Q: The target is a nucleotidyltransferase domain-containing protein from Vulcanisaeta, possibly just one domain of it: MNIEEVILEATKIVTPSPEEKVKVMNVANDILKLLTSELLKRNYRNFDVTIQGSVAKDTWLPGDRDIDIFIVLSRDYFNMIKDGSIINDLIGIAVENNINWNIKYAQHPYIQFLIDDFEIDVVPCIRINLVRNH

The starting minibinder has 94 residues: MPEEDLERIKEILLDLAEAVENGDYKRMPELLKELSEVLDKYEDFTEEDIEELEESFEEGEEDVPVNFSLVFRLGNGIPFYIEIEGDDEDEEEQ

Co-folded model of the target and the binder:
């Protein structure tokens, strides 16, 4: 899925039940903690793991039960994203933790974790930080 | 990056922030489409493109009404996570 398709799909807003929100957020937070600790073990630095999509903000990002977790990396990791090293490390994390996974392909690959009824897209990306100074 | 594109991207991002602040989510599809139209000409960003965007945004005088983020991918490129930050509740920068 190209960036244009991802951006346009963010136009739909879905409001899940309160019980579904709690369960989805618990899964998302567990994966966030796992990814953070496992990446640190692999000597990743200067990164954040964040939850985006309809779960995190109930905003312009698409999806009913789709959870988007972004691994936000500094530009130091630019070559590792391009050569697939980040994706290979994420596969290793999934295997070591007995998590079913798929590689999803748009114009650049990302990984999807399959946990219970949830499909969790895990997308490594490069940070652009736009800050207004006074 | 051409200055015209820098200015368009900044304008659209600030309009997105305003739409989020006002809860005007019906405006989001049009703004995202406008952003995509600017970005469609790019196969990739260089590190210099990113620095120019960050510096140009820092120099702007318009307030950022709310923090938000989005992800985009260029033509064949790497996904980029844009974070837009204002300081309404934080200590103002000295």
């Amino acid at each position: 899925m190209n960036i244009e398709e991802v951006i346009l799909e963010a136009t739909k807003i879905v409001t899940p039940s309160p019980e579904e929100k709690v369960k989805v957020m618990n899964v998302a937070n567990d994966i966030l903690k796992l990814l953070t600790s496992e990446l640190l073990k692999r000597n990743y630095r200067n990164f954040d793991v964040t939850i985006q999509g309809s779960v995190a903000k109930d905003t312009w990002l698409p999806g009913d039960r789709d959870i988007d977790i972004f691994i936000v990396l500094s530009r130091d990791y630019f070559n590792m994203i391009k050569d697939g090293s980040i994706i290979n490390d994420l596969i290793g994390i999934a295997v070591e933790n007995n998590i079913n996974w798929n590689i999803k392909y748009a114009q650049h690959p990302y990984i999807q974790f399959l946990i219970d009824d949830f499909e969790i897209d895990v997308v490594p990306c490069i940070r652009i930080n736009l800050v207004r100074n006074h | 990056m051409p200055e015209e594109d820098l200015e368009r991207i900044k304008e659209i991002l600030l309009d997105l922030a305003e739409a989020v602040e006002n809860g005007d989510y019906k405006r989001m599809p049009e703004l995202l489409k406008e952003l995509s139209e600017v970005l469609d000409k790019y196969e990739d960003f260089t590190e210099e493109d990113i620095e120019e965007l960050e510096e140009s945004f820092e120099e702007g005088e318009e307030d950022v009404p709310v923090n938000f983020s989005l992800v985009f991918r260029l033509g064949n490129g790497i996904p980029f996570y844009i974070e837009i930050e204002g300081d309404d509740e934080d200590e103002e920068e000295q």

Where do they meet?

A: The binder's second strand pairs with the target's strand at Ile126, Ile128 and Leu130, while its third helix lies against target Arg75, Ile128 and Leu130. These structures, like every outcome below, are computed, so effects on binding are plausible estimates rather than measurements.

Q: What does the candidate E58A/E92A do?

A: Predicted binding is stronger, making it the incumbent, the best design so far. In the third helix, Glu58 rests against target Asn133, whereas Ala58 hydrogen-bonds to it through the backbone. Position 92 makes no lasting contact either way. The new bonding may help, but neither replacement is tested alone.

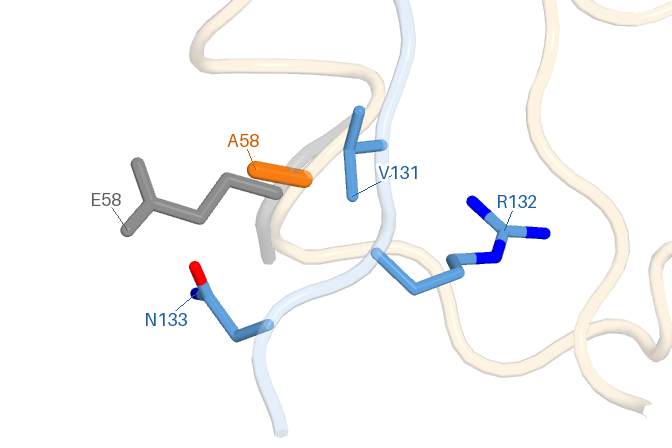
E58A beside target Val131, Arg132 and Asn133, with the old side chain gray, the new one orange and the target blue. Dashes in these pictures mark polar contacts in a single prediction; the discussion ignores those that don't recur across predictions.

Q: And E85Q, in the second strand?

A: Predicted binding is essentially unchanged, so Glu85 stays. Both residues form a backbone hydrogen bond with target Leu130 and touch Val131, suggesting that the charge matters little.

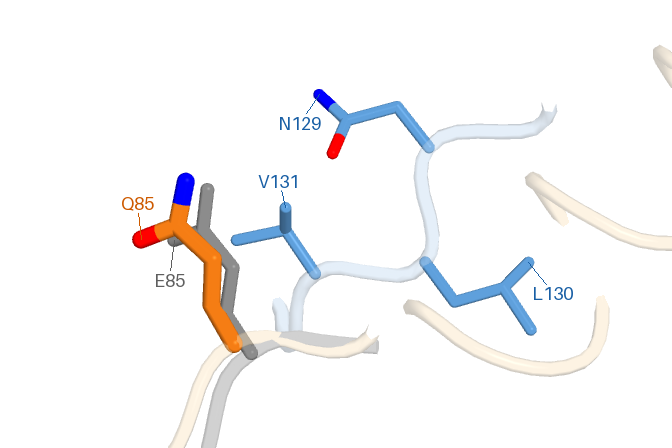
E85Q with target Asn129, Leu130 and Val131.

Q: What about V64W/R73K?

A: The pair is expected to reduce affinity and is dropped. In a loop, Val64 sits against target Arg132, which the bulkier tryptophan only grazes. In the first strand, Arg73 brushes target Val123, and lysine brushes Gln107 instead. The lost loop packing may contribute.

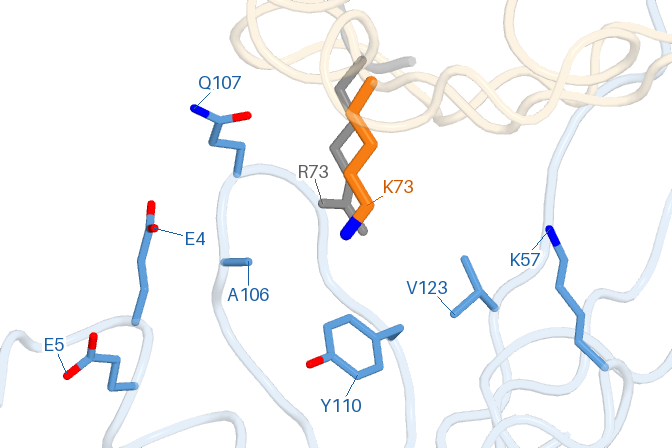
R73K near target Ala106, Gln107, Tyr110 and Val123.

Q: How does V71P fare in the first strand?

A: It is predicted to bind more tightly and becomes the incumbent. Valine contacts target Phe70; proline keeps that contact and adds Gln52. Its compact ring plausibly fits this spot, and may also steady the backbone.

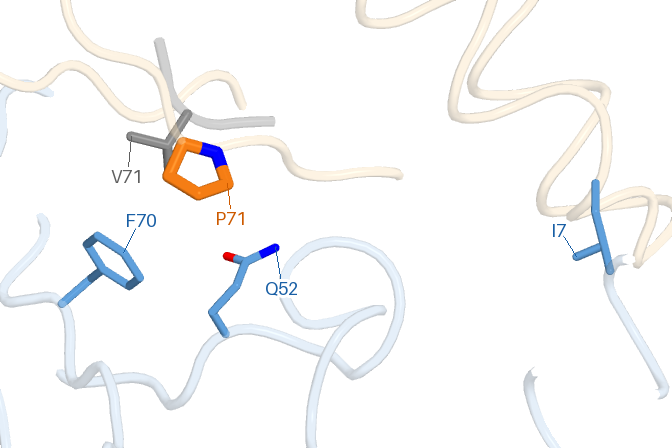
V71P with target Gln52 and Phe70.

Q: What happens with P79L, in the second strand?

A: Predicted binding is weaker, so Pro79 remains. Leucine preserves the backbone bond to target Ile126 but loses proline's packing against Val123 and Cys125. Being hydrophobic is apparently not enough without the ring's shape.

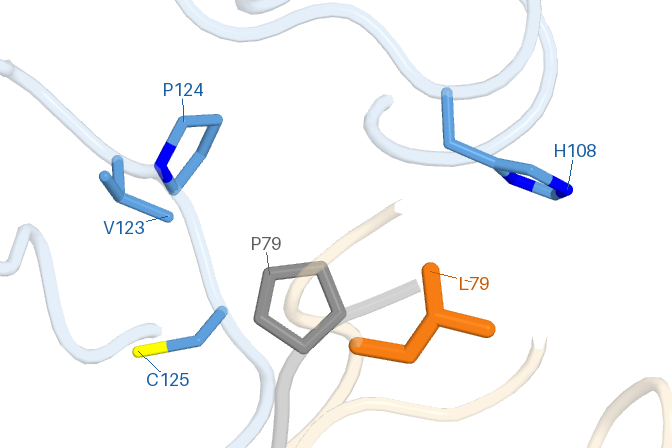
P79L with target His108, Val123 and Cys125.

Q: And F80E/E83D, along the same strand?

A: This candidate is predicted to bind far more weakly and is discarded. Phe80 lies against target Ile126 and Ile128, while glutamate reaches only Ile128 and brings charge to a nonpolar patch. Asp83 retains the backbone bonds and the salt bridge to target Arg127, but loses Glu83's packing against that arginine. Either replacement could be costly.

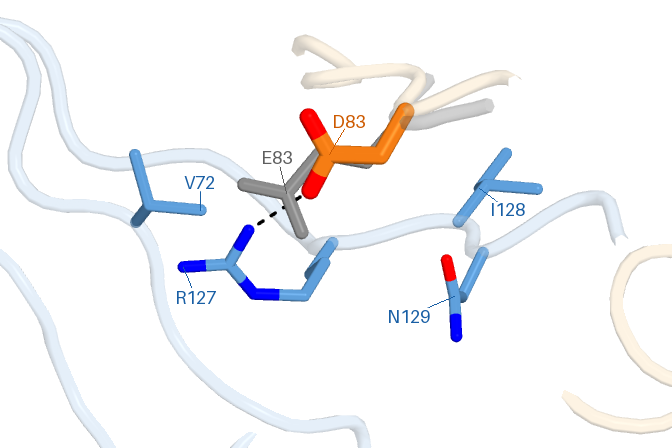
E83D with target Arg127, Ile128 and Asn129.

Q: What does G60L/Y81R do?

A: Expected affinity falls, and the incumbent stands. In the loop, Leu60 gains packing and a backbone hydrogen bond with target Arg132, which glycine hardly touches. In the second strand, Tyr81 covers target Thr50, Phe70, Val72 and Cys125; of these, arginine keeps only Val72, while adding a hydrogen bond to Gln52. Losing the aromatic ring may outweigh the gains.

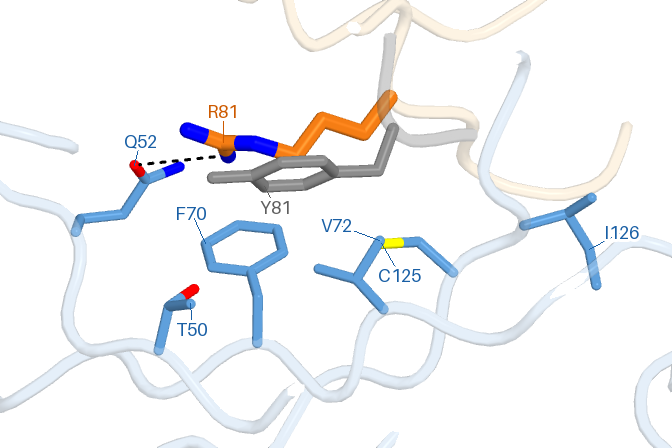
Y81R with target Thr50, Gln52, Phe70, Val72 and Cys125.

Q: What about P71L?

A: Predicted binding is weaker, so proline is kept. Leucine still touches target Phe70 but trades Gln52 for Cys125, and binder Tyr81 loses target Thr50 and Phe70. The longer side chain may crowd the tyrosine.

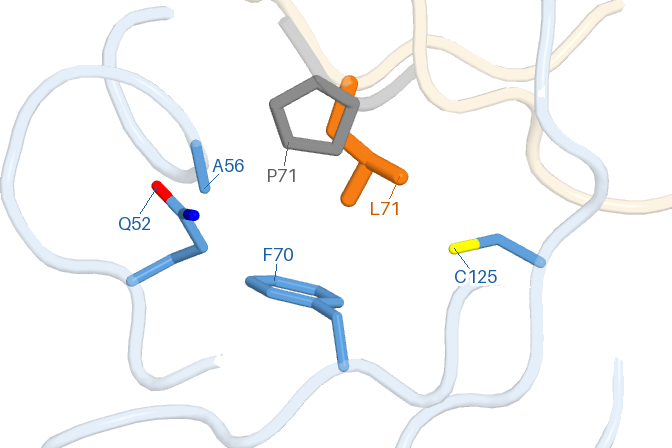
P71L with target Gln52, Ala56, Phe70 and Cys125.

Q: How does I50K fare in the third helix?

A: It is expected to reduce affinity sharply and is set aside. Isoleucine nestles against target Arg75 and Ile128. Lysine touches Ile126 and Ile128 but puts positive charge near Arg75, a likely repulsion. Salt bridges from binder Asp44 to target Lys82 and from binder Glu54 to target Arg75 also disappear.

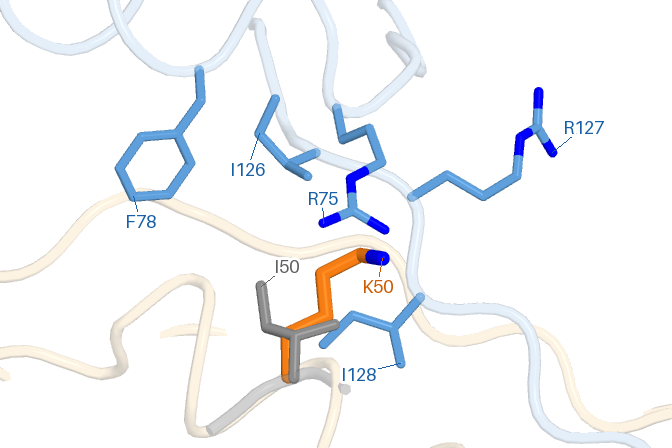
I50K with target Arg75, Ile126 and Ile128.

Q: And E85Q on the present incumbent?

A: Again, predicted binding is about the same, and Glu85 stays. Glutamine reproduces the backbone bond to target Leu130 and the contact with Val131.

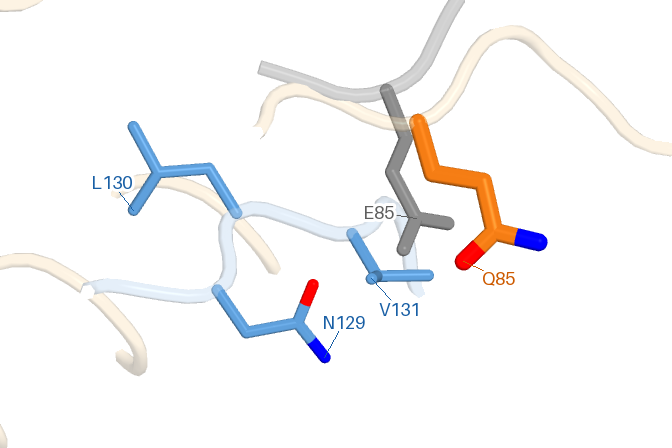
E85Q beside target Leu130 and Val131.

Q: What happens with L13F/F72M?

A: The candidate is predicted to bind more weakly and is not kept. In the first helix, Phe13 settles against target Leu130, which leucine only skims. In the first strand, however, Met72 loses phenylalanine's contact with target Ile128, and binder Phe45 loses it too. Poorer cover of Ile128 is a possible cause.

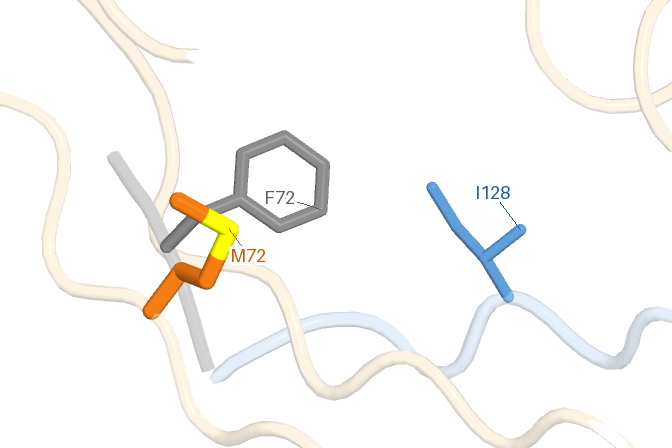
F72M with target Ile128.

Q: What about L14Y/P79R?

A: Predicted binding is weaker, leaving the incumbent in place. Leucine and tyrosine at 14, in the first helix, both scarcely reach target Arg132. Arg79 holds target Val123 and the backbone bond to Ile126 but gives up Cys125. This echoes P79L, though Tyr14 may share responsibility.

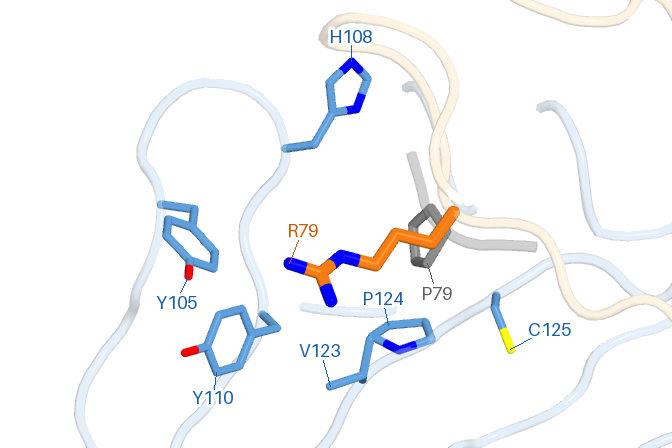
P79R with target His108, Val123 and Cys125.

Q: And F80Y/Y81R?

A: These replacements are expected to reduce affinity and are dropped. Tyr80 touches target Ile126 and Ile128 just as phenylalanine does. Arg81 again loses target Thr50, Phe70 and Cys125, and binder Pro71 loses Phe70. That recurring pattern points toward Arg81 without isolating it.

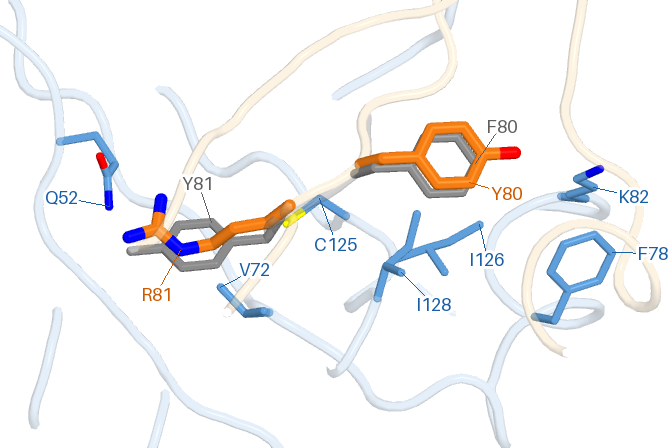
F80Y/Y81R with target Val72, Cys125, Ile126 and Ile128.

Q: What does E54M do in the third helix?

A: It is predicted to bind more weakly, so Glu54 remains. Methionine touches target Arg75 and Leu130, but cannot replace glutamate's salt bridge to Arg75 or its hydrogen bond to the Asn129 backbone. Those polar links seem worth more than nonpolar contact alone.

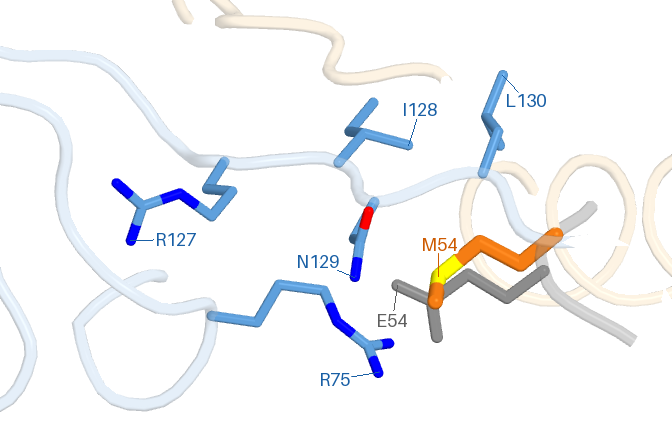
E54M with target Arg75, Asn129 and Leu130.

Q: How about G75L, in the loop between the strands?

A: Predicted binding is weaker, and glycine stays. Gly75 only brushes target Gln107, whereas leucine packs against Phe78 and Ile126. Binder Glu47 gains a salt bridge to target Arg75, but binder Asp44 loses its bridge to target Lys82, and binder Phe45 leaves target Ile128. The contacts give no clear verdict; the turn may need glycine's flexibility.

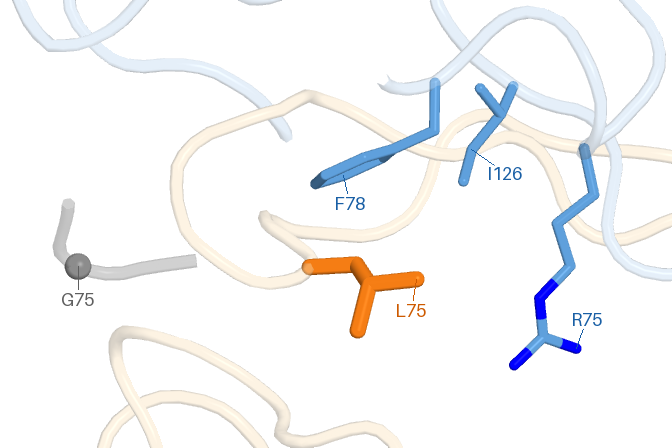
G75L with target Arg75, Phe78 and Ile126, the old binder laid onto the new pose.

Q: And F80V?

A: It is expected to enhance affinity and becomes the incumbent. Valine keeps target Ile128 but gives up Ile126. Meanwhile binder Glu47 and Glu51 gain contact with target Arg75, and binder Ile50 with target Phe78. Valine suits strands, and its smaller size may let the third helix settle closer.

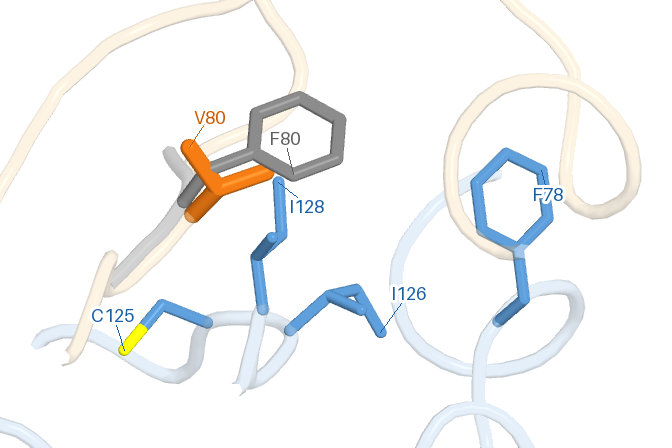
F80V with target Phe78, Ile126 and Ile128.

Q: Which design is best overall?

A: The one carrying E58A/V71P/F80V/E92A, which is predicted to bind far more tightly than the start: MPEEDLERIKEILLDLAEAVENGDYKRMPELLKELSEVLDKYEDFTEEDIEELEESFAEGEEDVPVNFSLPFRLGNGIPVYIEIEGDDEDEAEQ

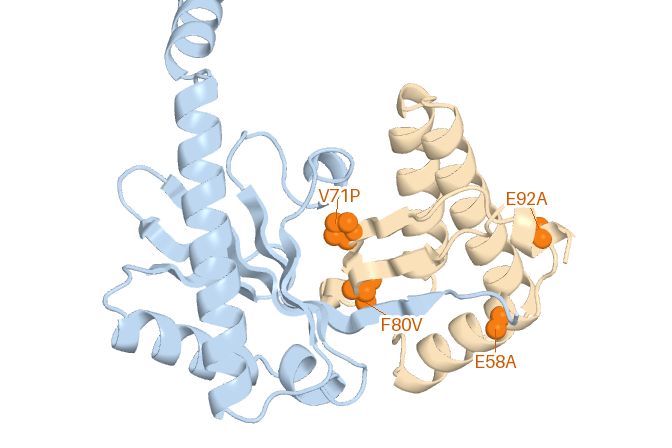
The final complex, with the target pale blue, the binder pale orange and side chains differing from the start as orange spheres.

Q: What does this target want from a binder?

A: The predictions favor a strand, binder residues 79 to 85, whose backbone pairs with target Ile126, Ile128 and Leu130. Along it, they favor proline at 79 against target Val123 and Cys125, a small nonpolar valine at 80 against Ile128, and probably an aromatic ring at 81 over Phe70 and Val72. Binder Glu83 bridges to target Arg127, while 85 accepts glutamate or glutamine.

Beside that strand, they prefer compact proline at 71 and glycine at 75. In the third helix, they favor nonpolar Ile50 and acidic Glu54 facing target Arg75, with Ala58 a possible help.

Above all, they argue against positive charge at 50. Leucine at 71, 75 or 79 is also disfavored, as is, less certainly, charge at 80 or 81.